The binder covers a mixed surface on the tRNA-guanine(15) transglycosylase-like domain-containing protein from Gemmatimonadota. An exposed strand offers backbone hydrogen bonds, a neighbouring helix presents nonpolar side chains, and arginines stand around the rim. The binding partner is a 64-residue minibinder. No experiment stands behind what follows: structures and outcomes alike are computed.

Target sequence: MQGGIHARLRREAAERIRGMHDWAGFGIGGLSVGEEKEAMYEMIEVVDDALPETHPRYLMGVGFPEDLIEGIARGVDLFDCVAPTRMGRNGAVFTRDGRLNIKRTEYRLDARPLDPDCDCAACSRFNRAYIRHLFVADEILGLRLLSLHNVHFLLSIARGARQSIISGEFDTWSRDWLARYRASSPLAV

Starting binder: RSDSEEIEEFFDENASSDGDVHVFIAVADERRRFRPALELARALREQAREAGIPYLFFVLPPER

At the outset, the binder's Val23, Ile25 and Val27 pair by their backbones with the target's Cys81, Phe79 and Asp77. Its first helix lies along the target's Leu148, Val151 and Leu155, and its second rests on the target's Pro56, Tyr58 and Leu78. Each step mutates the incumbent, the best design so far, and is judged against it.

The first step is F11W/I25F/L44I. The binder's Phe11 packs on the target's Arg144, Ser147 and Leu148, its Ile25 on Leu154, and its Leu44 on Tyr58. Under these mutations, predicted binding is worse. The tryptophan keeps only Ser147, while the phenylalanine adds the target's Leu155 and the isoleucine adds its Ile17. A poor fit for the larger indole ring is plausible, but the three effects cannot be separated.

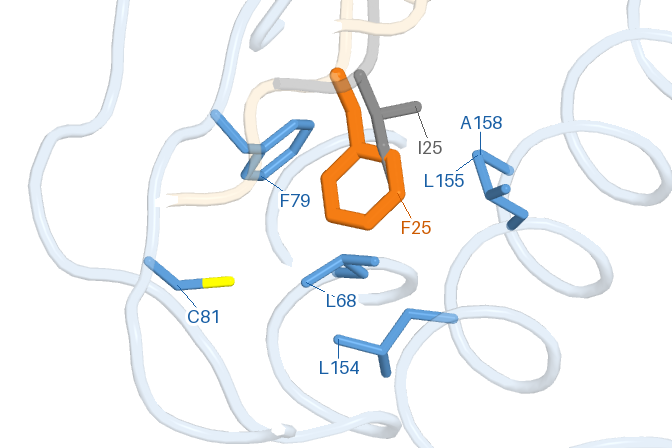
I25F, with the old side chain gray, the new one orange and target residues, including Phe79, Leu154 and Leu155, blue. Each close-up shows one of several predicted models, with close polar atoms joined by dashes; the text follows the consensus of the predictions, so the two can differ.

I25Y alters just the strand residue that bonds to the target's Phe79 and packs on its Leu154. In silico, it should lower affinity. The tyrosine loses both interactions and merely grazes the target's Asp77, Phe79 and Ala158. Both designs with a ring here fall behind, suggesting that the site suits a compact aliphatic side chain.

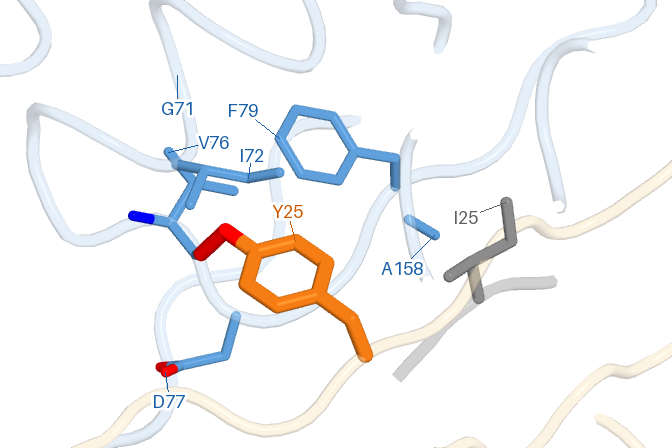
I25Y near the target's Asp77, Phe79 and Ala158, with the old binder laid onto the new pose.

In R31Q/P61A, the binder's Arg31 only brushes the target's Ile165, and its Pro61 packs on Arg162. The variant is expected to bind about as well as the incumbent, which stays. The glutamine finds no lasting contact, and the alanine meets the target's Arg162 through a backbone hydrogen bond. Neither original side chain seems essential.

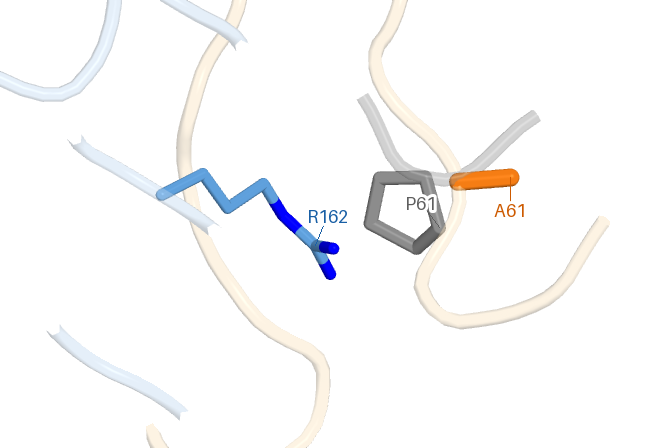
P61A beside the target's Arg162.

A43E/L60E replaces the binder's Ala43, which has no regular partner on the target, and its Leu60, which lies on the target's Leu155, Ala158 and Arg159. Relative to the incumbent, the pair is predicted to be detrimental to binding. Position 43 stays out of contact, and the binder's Glu60 trades its packing for a salt bridge to Arg159. An exposed ion pair probably repays too little for the nonpolar cover lost.

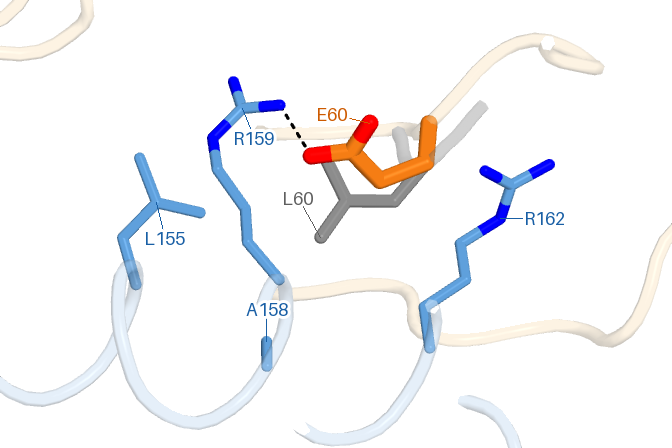
L60E with the target's Leu155, Ala158, Arg159 and Arg162.

Next comes V21Q/L40E/P61K. The binder's Val21 packs on and hydrogen-bonds to the target's Thr85, its Leu40 touches Pro56 and Leu78, and its Pro61 touches Arg162. Computed binding places the variant below the incumbent. The glutamine preserves both Thr85 interactions, the glutamate loses Leu78, and the lysine bonds to Arg162 through its backbone. An acid on a nonpolar patch, or a lysine near an arginine, could each carry the cost.

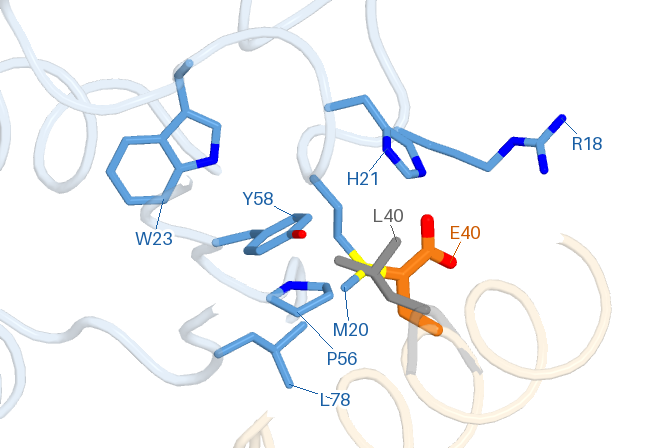
L40E near the target's Pro56, Tyr58 and Leu78.

D3N/E8S/F58L involves two acids of the first helix. The binder's Asp3 packs on the target's Leu155 and Arg159 and forms a salt bridge with the latter, its Glu8 pairs with Arg125, and its Phe58 packs on Leu155. The combination is predicted to weaken binding greatly. The asparagine keeps Leu155 but offers Arg159 only a hydrogen bond, the serine scarcely reaches the target's Leu148, and the leucine has no stable contact. Losing two ion pairs and an aromatic contact together probably explains the size of the drop.

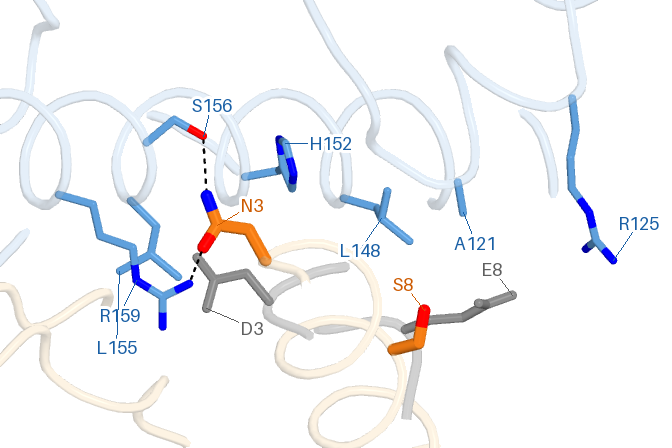
D3N and E8S with the target's Arg125, Leu148, Leu155 and Arg159.

V27P falls at the end of the paired strand, where the binder's valine bonds to the backbone of the target's Asp77 and packs on its Ala158 and Arg162. Under V27P, modelled binding is worse. The proline packs on the target's Ile72 and Phe79 instead, and the backbone bond is gone. Proline has no amide hydrogen to donate and restricts the chain, which probably disrupts the pairing.

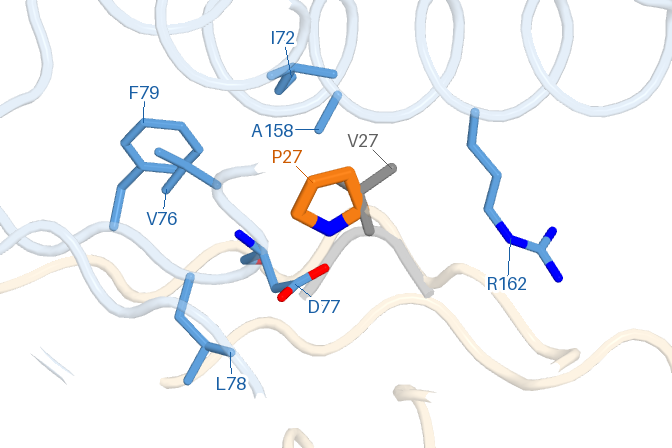
V27P among the target's Ile72, Asp77 and Phe79.

D29R reverses the charge of a binder loop residue that barely reaches the target's Ile165. In silico, it should raise affinity, and the variant becomes the incumbent. The arginine packs on the target's Ile165 and Phe170 and forms a salt bridge with its Asp171. Its shape appears to suit the site, with a long stem for the nonpolar residues and a positive tip for the acid beyond them.

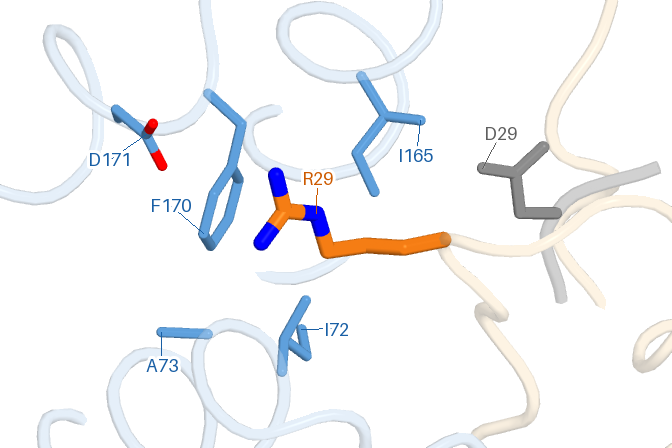
D29R with the target's Ile165, Phe170 and Asp171, the old binder being laid onto the new pose.

D3V/P61Q revisits the binder's Asp3, on the target's Leu155 and Arg159, and its Pro61, whose backbone now bonds to Arg162. This variant is predicted to bind less avidly than the incumbent. The glutamine retains the backbone bond, while the valine packs on the target's His152 and Leu155 but gives up Arg159. The missing salt bridge is the likelier cause.

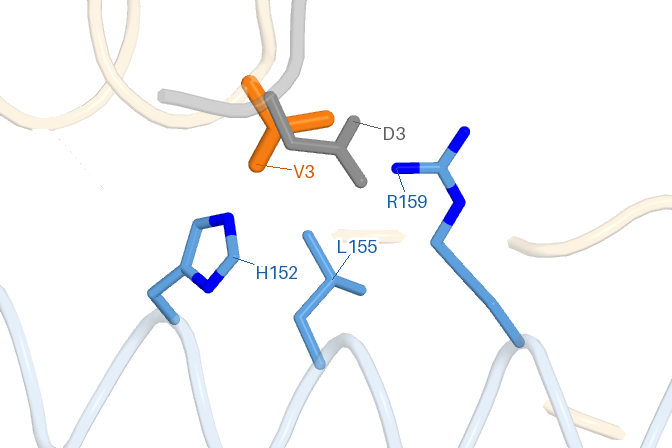
D3V beside the target's His152, Leu155 and Arg159.

In L40N/A43Q/L60F, the binder's Leu40 packs on the target's Tyr58 and Leu78, its Ala43 skims Trp23, and its Leu60 covers Leu155, Ala158, Arg159 and Arg162. The set is expected to be neutral for binding and is not carried forward. The phenylalanine covers the same four residues, whereas the asparagine and glutamine make only glancing contacts. Either the leucine at 40 is dispensable, or a gain at 60 offsets its loss.

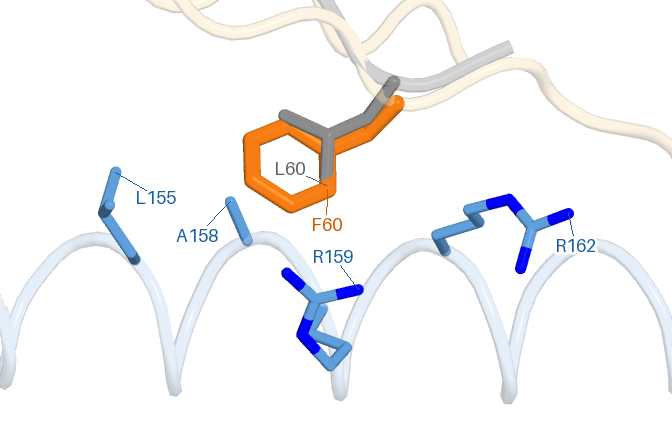
L60F against the target's Leu155, Ala158, Arg159 and Arg162.

D3Y/I7K replaces the binder's Asp3, partner of the target's Arg159, and its Ile7, which sits on the target's Leu148, Val151 and His152. The prediction ranks this pair below the incumbent. Neither new residue holds a contact, and the binder's Ser4, Glu8 and Asp12 also lose their polar links to the target. The first helix seems to come loose, as might happen when a charge replaces a nonpolar anchor and a salt bridge goes too.

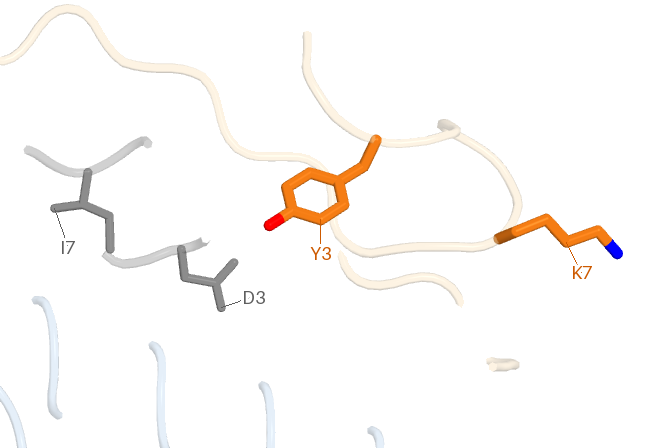
I7K and D3Y, with the old binder laid onto the new pose and no target residue close enough to draw.

D12M/D18P removes two binder acids: Asp12, in a salt bridge with the target's Arg144, and Asp18, now hardly touching its Arg89. The pair is predicted to strengthen binding, and both mutations enter the incumbent. The methionine packs on the target's Leu141, Leu145 and Leu148, and the proline on its Ile140, Leu143 and Arg144. The target's Arg144 also gains hydrogen bonds from the backbone of the binder's Ala15 and Ser16. Covering this nonpolar patch apparently outweighs the lost ion pair, although each mutation's share is unknown.

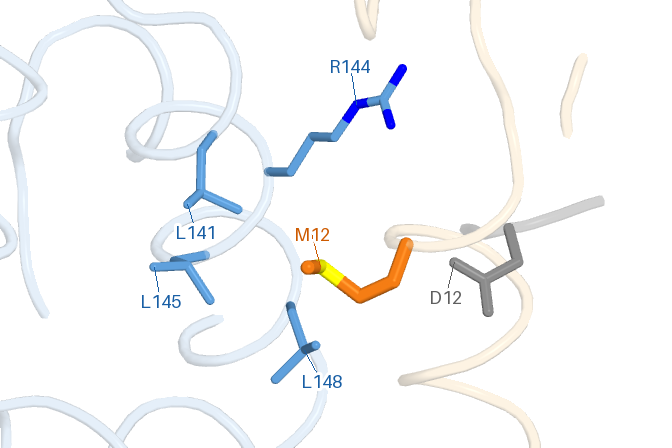
D12M with the target's Leu141, Arg144, Leu145 and Leu148.

In E6R/A26V/L60F, the binder's Glu6 has no steady partner, its Ala26 lightly touches the target's Asp77 and Leu78, and its Leu60 now packs on Ala158, Arg159 and Arg162. Under these mutations, predicted binding is better, and all three are kept. The arginine and valine add no contacts, while the phenylalanine also reaches the target's Leu155, as does the binder's Ile25. Broader nonpolar cover may help, but L60F has already appeared in a neutral combination and cannot take sole credit.

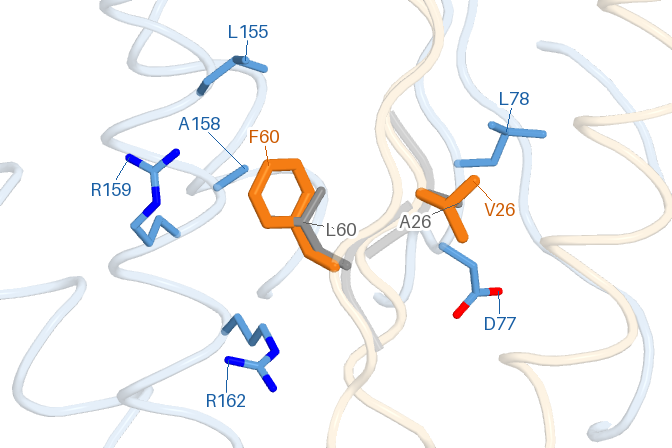
L60F and A26V with the target's Asp77, Leu78, Leu155 and Arg159.

V23I lengthens a binder strand residue that bonds to the backbone of the target's Cys81 and packs on its Val151. In silico, it should not appreciably alter affinity, so valine stays. The isoleucine keeps both interactions and adds packing on Cys81. The site seems to accept either branched side chain.

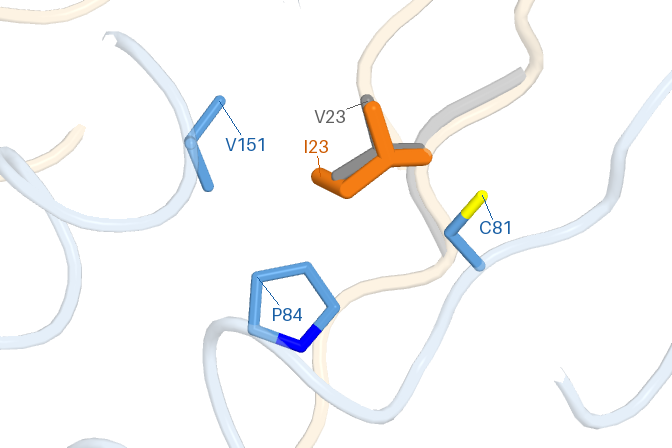
V23I near the target's Cys81, Pro84 and Val151.

D20E extends the binder's Asp20, which packs on the target's Arg86 and forms salt bridges with both Arg86 and Arg89. The variant is predicted to bind about as well as the incumbent and is set aside. The glutamate holds only Arg86, and the binder's neighbouring Pro18 and Gly19 lose contacts. The contacts do not explain why these losses cost so little.

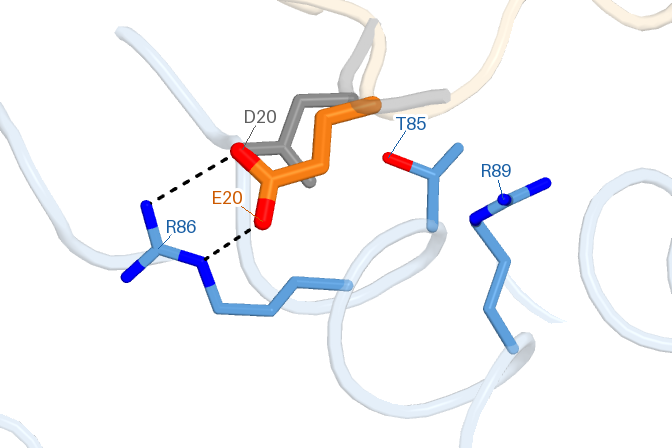
D20E with the target's Thr85, Arg86 and Arg89.

In N14E/L56V/E63L, the binder's Asn14 and Leu56 just graze the target's Arg144 and Val151 respectively, and its Glu63 makes a backbone hydrogen bond to Arg162. The combination is expected to be detrimental to binding, and the incumbent stands. The new glutamate bonds to Arg144 through its backbone, the valine remains marginal, and the leucine swaps the hydrogen bond for packing on the target's Arg162, Ile165 and Ile166. Elsewhere, the binder's Glu8, Val23 and Val27 lose packing. With gains and losses so mixed, no single cause emerges.

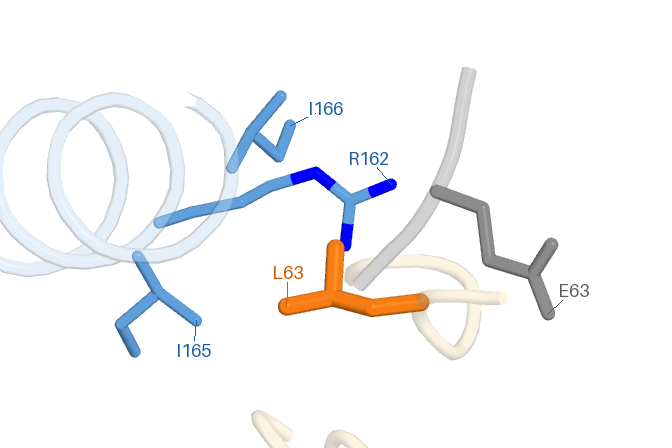
E63L beside the target's Arg162, Ile165 and Ile166.

The best design overall carries E6R/D12M/D18P/A26V/D29R/L60F. It is predicted to bind far better than the starting design, with a confidently modelled interface.

Final binder: RSDSERIEEFFMENASSPGDVHVFIVVARERRRFRPALELARALREQAREAGIPYLFFVFPPER

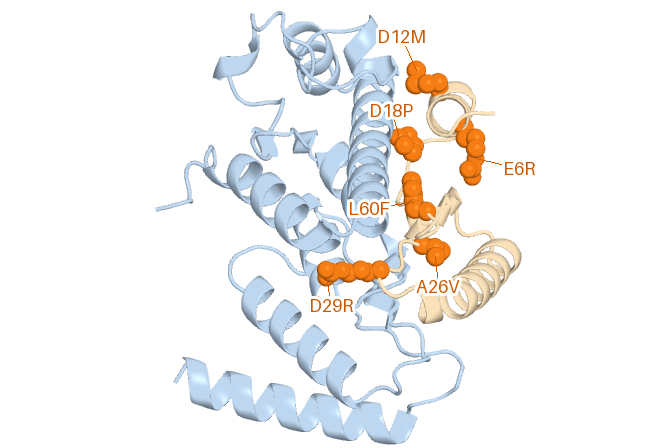
The final complex, with the target pale blue, the binder pale orange and the side chains that differ from the start as orange spheres.

For this target, the predictions favor an intact binder strand at 23, 25 and 27, paired with the target's Cys81, Phe79 and Asp77 and bearing branched aliphatic side chains. Along the target's helical face they favor nonpolar binder residues: isoleucine at 7, phenylalanine at 11 and 58, and leucine or phenylalanine at 60. Methionine at 12 with proline at 18 extends that cover to the patch from the target's Ile140 to Leu148.

At the rim, they favor binder acids at 3, 8 and 20, facing the target's Arg159, Arg125 and Arg86, and an arginine at 29 reaching across the target's Phe170 to its Asp171. They disfavor tyrosine at 25 and proline at 27, each tested alone. Evidence from combined mutations also argues against removing the acid at 3 and against putting charges at 7 or 60. At 60, even a new salt bridge appears a poor exchange for nonpolar packing.